Designing a minibinder against a MarR family regulator

This site on a MarR family transcriptional regulator from Stappiaceae posed a problem of mixed chemistry. A binder had to cover exposed leucines and a phenylalanine, fit against glycine-rich backbone, and accommodate the arginines, lysines and acidic side chains in between. All structures and binding effects described here were computed from modelled interfaces rather than measured.

Target sequence: MSATQYETLGFVLADLSRLFRKHFEAGLLKSGIGLTPGAARALAYAYVYEGMRQRDLAERMGVEPMTLVGFLDQLEGKGLIERAADPNDRRCKLIRATAKAEATIADIREVGASVRSVATEGMDAEEVETLRLTLLHLRDKLLAKPANAAKRSKVPELEGSA

Starting binder, 84 residues, which met the target mainly through helices 2 and 4: MSEYEKILERAKESDNPEDAFLDLSEAGEKIVEKFFTAAFKLQENGEDTEEAFIDVAKKLVEKYELSEEVLNYFESAIYLVYNE

A model of the two together, with the target as the first chain:
Amino acid sequence: MSATQYETLGFVLADLSRLFRKHFEAGLLKSGIGLTPGAARALAYAYVYEGMRQRDLAERMGVEPMTLVGFLDQLEGKGLIERAADPNDRRCKLIRATAKAEATIADIREVGASVRSVATEGMDAEEVETLRLTLLHLRDKLLAKPANAAKRSKVPELEGSA
Amino acid sequence: MSEYEKILERAKESDNPEDAFLDLSEAGEKIVEKFFTAAFKLQENGEDTEEAFIDVAKKLVEKYELSEEVLNYFESAIYLVYNE
């Protein structure tokens, strides 16, 4: 009996997500970088979104603000990020990766590349590119669809218009 | 109620491996963070054996009353560290 009945696209994607994460975590631990997976992710985001407000960074990462504080404490303790007061709102902190972070980010990317190499072993470059484009299509379709069309019913203009 | 208390409540009630770790992905991430923190201490002391990492995972699973599927996840990940 084939397992195809239970291996719907959704189950396969969920399994792949868990497997990629597991392999990345193992590689990260083996690498000796000394960052937890959450801190490594936070560093990558801080590097890409240099100078972003701490709360906006947490929102973009999809993590709770206090969870991000913990990651940033780890990173700051290793000299990989710095926090500075926002000159336009002194209650807010701006986050940026330091120059020291360049090597660590490269090492994190190498861990990710190793995982992808394992996962795509035996596939040629055309197969890998086709898979990537197919997955992007799926993501784009799901991002484009409204969650509930009924919520798009016209809301009366606020009282100020009357 | 704290996020860890919510994790503990769901894990105690779960017979589903997906609930135990991956259906609770945010909660699972926090458990993985704790594992890494303990693992770093073993690595710093030169005590990072496969058996020592498995012991850390077992202690975490017991402490937070997590399912056997969470333990299986850690054991398989630790296997990758030492056998790949």

Round 1. E3S and G28Q changed binder positions in helices 1 and 2 that had no steady target contact. Predicted affinity rose, and this became the running best. S3 only grazed target R18, and Q28 target R21. The likelier benefit was indirect: binder L8 now packed on target F11, while binder Y73 gained packing on target R18 and a hydrogen bond to the backbone of target K22.

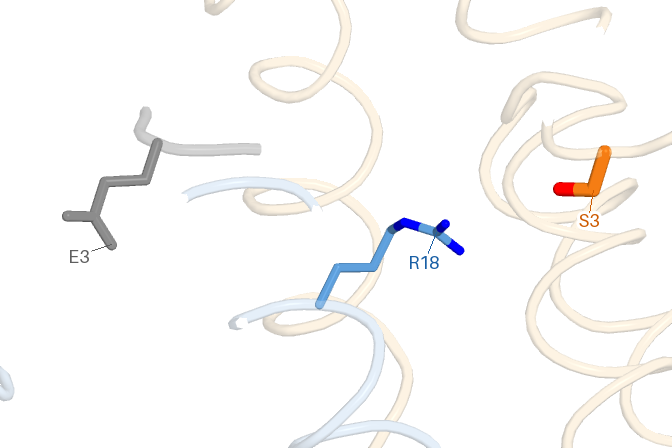
E3S near target R18, with the old binder laid onto the new pose; close-ups show old side chains gray, new ones orange and target residues blue. Each close-up shows one of several predicted models, with close polar atoms joined by dashes; some don't hold up in repeat predictions, and the text doesn't count them.

Round 2. F21Q replaced a helix 2 ring lying across target F11, A14, D15 and R18, and E65N changed a loop residue without steady contacts. The pair was predicted to be damaging. Q21 reached only target A14 and D15, and binder Y73 lost its backbone hydrogen bond. Reduced coverage may have been the cost in this setting.

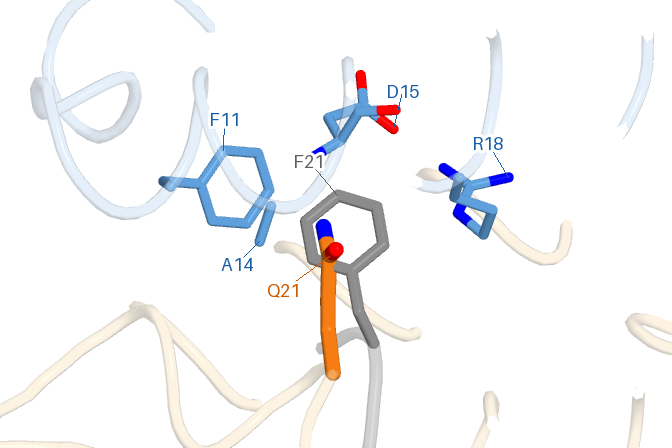
F21Q with target F11, A14, D15 and R18.

Round 3. E33W and F40T both altered helix 2. Binder E33 had hydrogen-bonded to target T36 and the G38 backbone and packed on target F71; binder F40 had covered target G34, L35 and T36. Predicted affinity fell sharply, and no reliable pose emerged. Tryptophan could not accept hydrogen bonds as the carboxylate did, and threonine offered less nonpolar surface, so either might have been responsible.

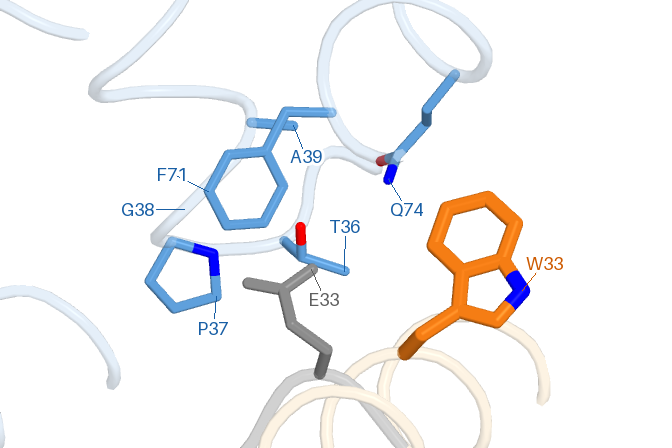
E33W with target T36, G38 and F71.

Round 4. P17L changed a helix 2 proline resting on target F11, and E84L changed the terminal residue, whose backbone bonded to target K30. Predicted affinity fell. L17 added target G10 and the terminal bond survived, but binder E18 lost target G10 and binder Y73 lost target R18. The leucine may have displaced its neighbour.

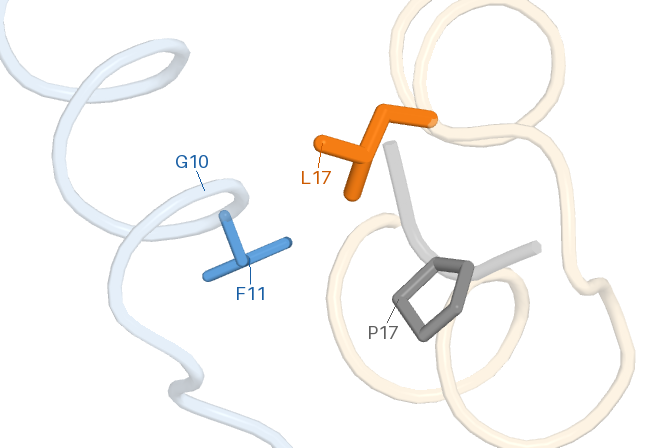
P17L with target G10 and F11, the old binder laid onto the new pose.

Round 5. K6R, F21H, E29Q and A77I came together. Binder K6 had no steady partner, F21 covered the patch around target A14, E29 brushed target R21, and A77 in helix 4 touched target K22. The set was predicted to be damaging. H21 lost target R18, Q29 lost target R21, and I77 packed on target E25 and A26. Binder Y73 and S76 lost hydrogen bonds to target K22, which perhaps outweighed the new packing.

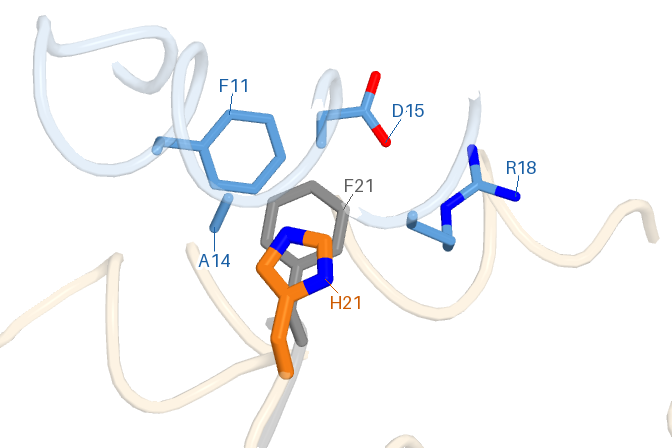
F21H with target F11, A14, D15 and R18.

Round 6. L8M, F36W, Y73Q and L80K spanned three helices. Binder L8 had touched target A3 and F11; F36, target E25, L28, L29, T36 and P37; Y73, target R18, K22 and E25; and L80, target K22, H23 and A26. A large drop in predicted affinity followed. With no dependable pose and so many contacts altered, no single cause could be assigned.

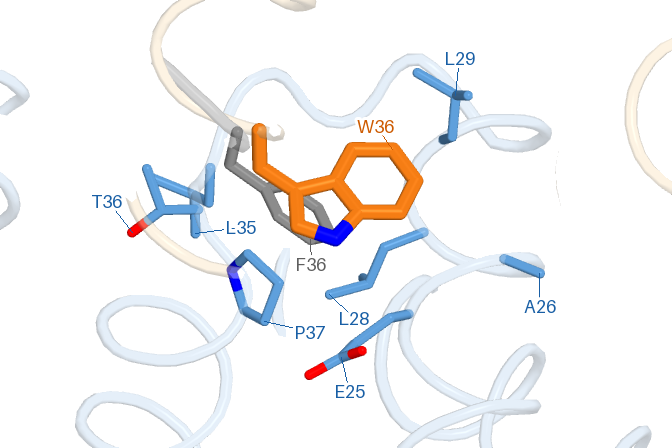
F36W with target E25, L28, L29, T36 and P37.

Round 7. A11G removed a helix 1 methyl group from target F11, and F40K replaced the ring over target G34 to T36. These edits were predicted to be severely damaging, leaving the binder's placement uncertain. Glycine may have loosened the helix, and lysine put a charge where nonpolar packing had been.

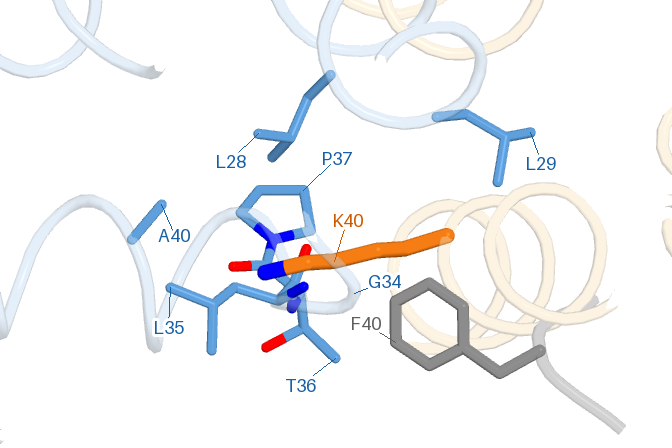
F40K with target G34, L35 and T36, the variant laid onto the earlier pose.

Round 8. P17A and E84Y revisited the binder's contacts with target F11 and K30. Predicted affinity fell steeply. Both contacts persisted, and only the packing of binder L80 on target K22 disappeared, too little to explain so large a loss.

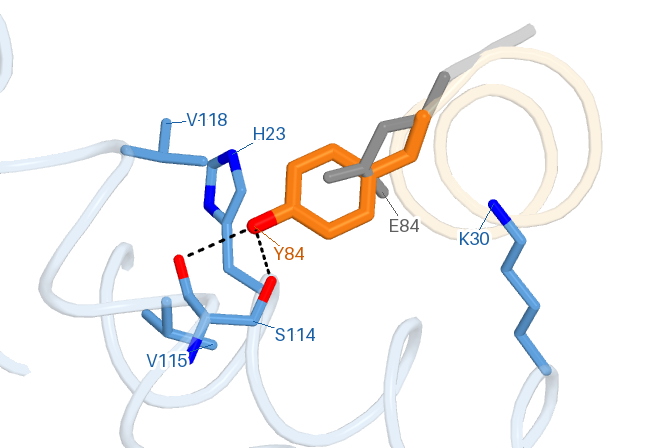
E84Y with target H23 and K30.

Round 9. L8I and A11R changed two binder residues on target F11, while E33Q altered the hydrogen bonds' partner at target T36 and G38, and Y73K replaced the ring bonded to target K22 and E25. The combination was predicted to be highly damaging and gave no trustworthy pose. Every charge change made the binder more positive, plausibly a poor match for the target's basic helix.

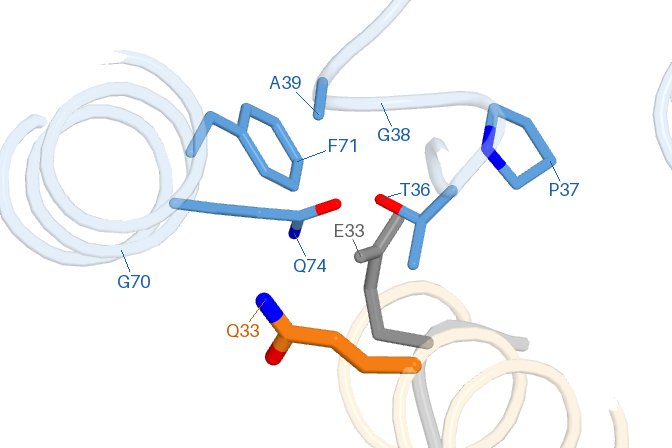
E33Q with target T36, G38 and F71.

Round 10. L8F, Q28D, F35M and E84F were combined. Binder L8 had packed on target A3 and F11, Q28 and F35 had lightly touched target R21 and L29 respectively, and E84 had bonded to target K30. Predicted affinity dropped far below the running best. F8 added target E7, but the pose shifted, M35 had no steady contact, and binder Y73 lost its backbone bond. The larger ring at 8 may have nudged the binder out of place.

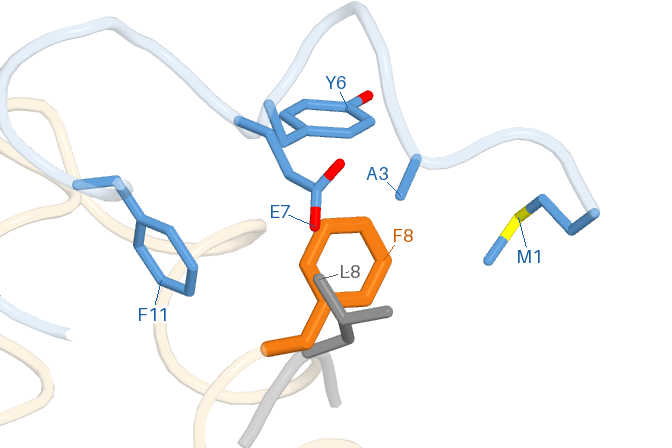
L8F with target A3, E7 and F11.

Round 11. E9K reversed a helix 1 charge that had no steady partner, and F36W enlarged the ring nestled among target E25, L28, L29, T36 and P37. The predicted damage was large. W36 hydrogen-bonded to target E25 but lost target L28 and T36, and binder F40 also lost target T36. Since K9 remained out of contact, a poorly fitting indole was the likelier cause.

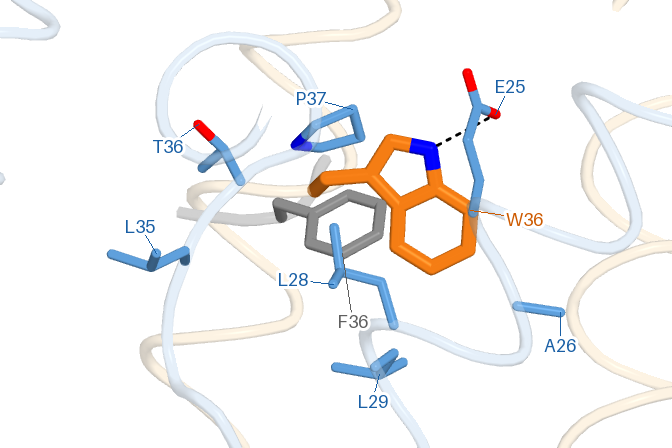
F36W with target E25, L28, L29, T36 and P37.

Round 12. L8V, K12V, E18Q and Y73D changed binder residues touching, in turn, target A3 and F11; Y6; G10 and F11; and R18, K22 and E25. Predicted affinity fell heavily. The pose moved, the first three positions lost their contacts, and binder Y4 and I7 left target F11. D73 formed a salt bridge with target R18, apparently too little compensation.

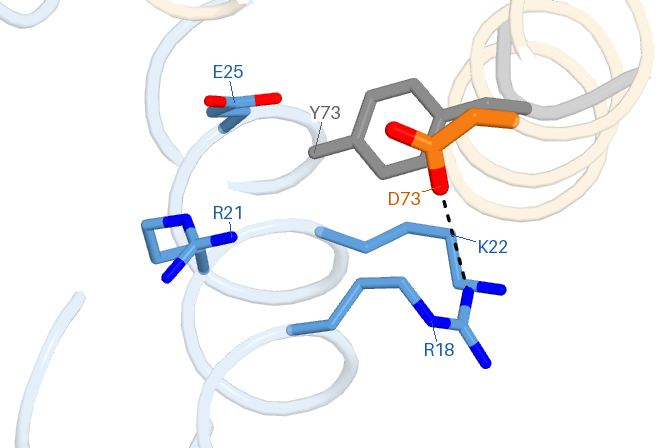
Y73D with target R18, K22 and E25.

Round 13. E33M and F40Y altered the binder residues flanking target T36, while L80M and V81W changed two helix 4 residues packed around target A26. The set was predicted to be very damaging, and the complex could not be modelled reliably. Lost hydrogen bonding at 33 or added bulk at 40 and 81 could have contributed.

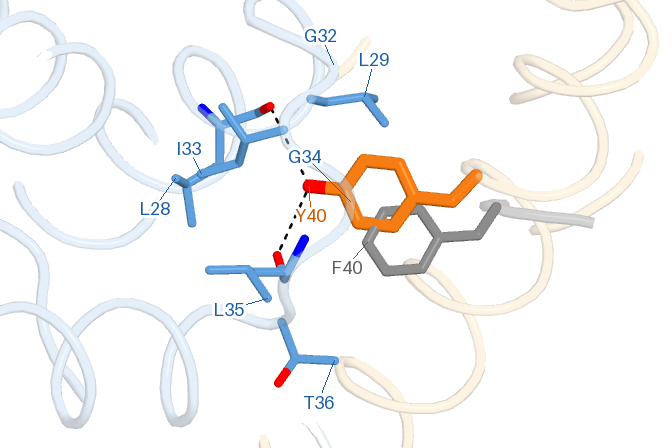
F40Y with target G34, L35 and T36.

Round 14. Q28L and A39K changed binder residues that skimmed target R21 and L29 respectively. E33L replaced the carboxylate at target T36 and G38, and Y73H the ring at target R18, K22 and E25. Predicted affinity plunged, with no convincing pose. Leucine at 33 could not satisfy the polar groups there, though the other edits may have shared the blame.

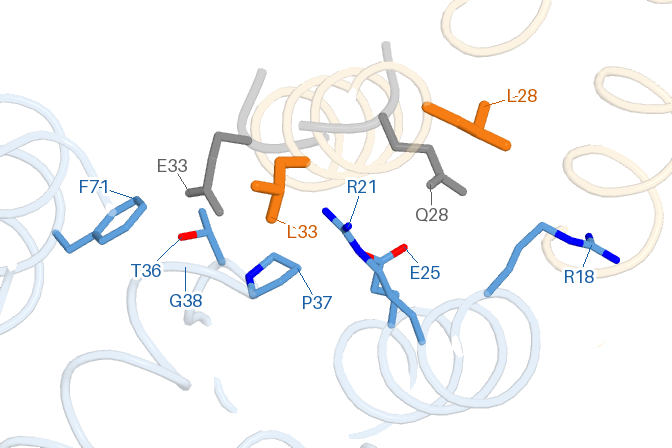
E33L and Q28L with target R21, T36 and G38, the variant laid onto the earlier pose.

Round 15. S25N, V32S, F40I and A77I were tried together. Binder S25 had grazed target R21, V32 had packed on target P37, F40 on target G34 to T36, and A77 on target K22. The set was predicted to be advantageous and became the running best. N25 brushed target R18, S32 hydrogen-bonded to target E25, I40 kept the ring's contacts, and I77 covered target E25 and A26. Binder E29, F35 and V81 gained packing on target R21, L29 and K30 respectively, while binder Y4 and I7 lost their hold. Closer seating of helices 2 and 4 probably outweighed that loss.

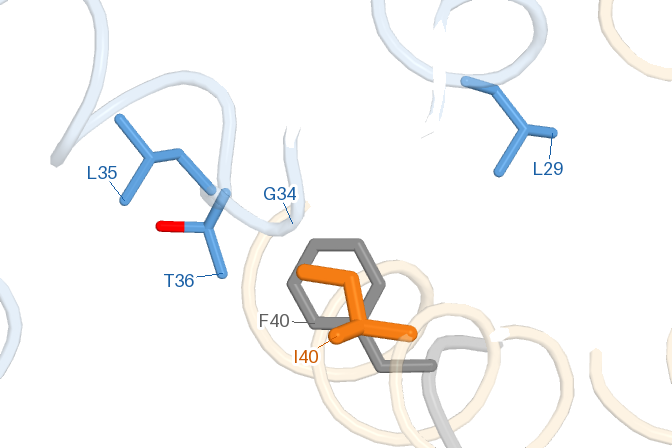
F40I with target G34, L35 and T36.

Round 16. F21Q, L22W, D23A and L80Q followed. Binder F21 by now touched only target A14, L22 and D23 had no steady contacts, and L80 lay on target K22, H23 and A26. Predicted affinity rose, and all four edits were carried forward. Q21 packed on target F11 and A14, and W22 on target A14 and S17; A23 made no steady contact and Q80 kept only target A26. Binder N25 gained a hydrogen bond to the target A14 backbone, and binder P17 reached target Y6. Unlike in round 2, F21Q had a new neighbouring ring that may have supplied the coverage.

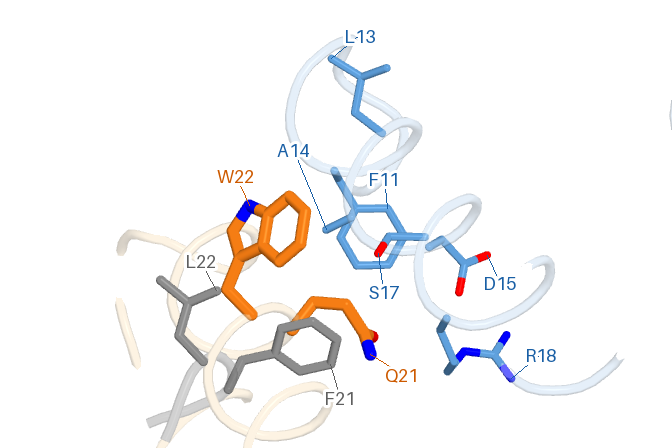
F21Q and L22W with target F11, A14 and S17.

Round 17. N25D changed the amide that bonded to the target A14 backbone and packed on target R18, and F53L shrank a helix 3 residue on target L29. Predicted affinity fell. L53 kept its contact, but D25 exchanged the amide's contacts for a salt bridge with target R21, and binder P17 lost target Y6. Aspartate could not donate to a backbone carbonyl, a plausible cause.

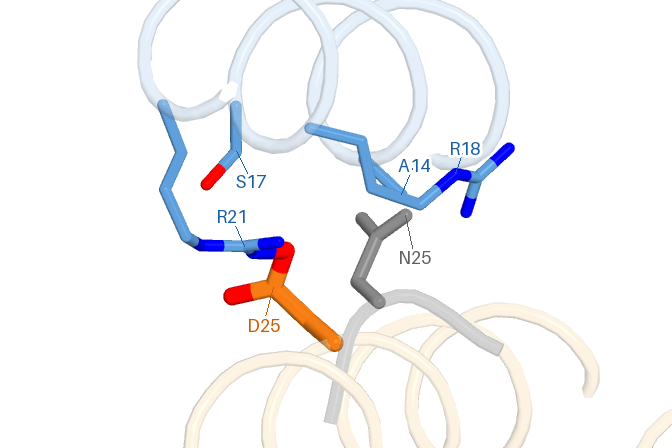
N25D with target A14, R18 and R21.

The best design came from round 16 and carried E3S, F21Q, L22W, D23A, S25N, G28Q, V32S, F40I, A77I and L80Q. Its interface was confidently modelled, and its predicted affinity was far above the starting binder's.

Final sequence: MSSYEKILERAKESDNPEDAQWALNEAQEKISEKFFTAAIKLQENGEDTEEAFIDVAKKLVEKYELSEEVLNYFESIIYQVYNE

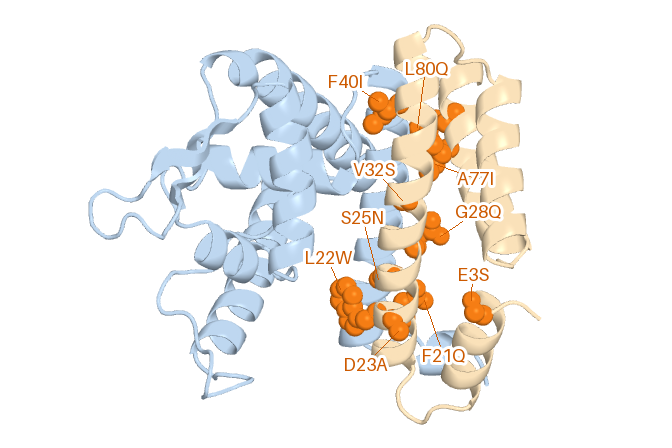
The final complex, target pale blue and binder pale orange, with side chains that differ from the start as orange spheres.

No edit was tested alone, so the preferences remained inferences. The predictions favored a nonpolar centre, with binder F36 against target L28, L29 and P37, and an uncharged hydrophobe, isoleucine or phenylalanine, at binder 40 over target G34 to T36. They favored keeping binder E33 for target T36 and G38, and binder Y73 for target K22 and E25; every set replacing either fared far worse. Around these, the best design placed binder W22 on target A14 and S17, I77 on target A26, and the hydrogen-bond donors N25 and S32 at the target A14 backbone and E25. Binder E29, E44 and E84 paired with target R21, K78 and K30 respectively.

The predictions disfavored sets with tryptophan at binder 36, threonine, lysine or tyrosine at 40, or replacements for binder L8, P17 or E84. New salt bridges at binder 25 and 73 did not rescue designs that gave up packing and backbone hydrogen bonds.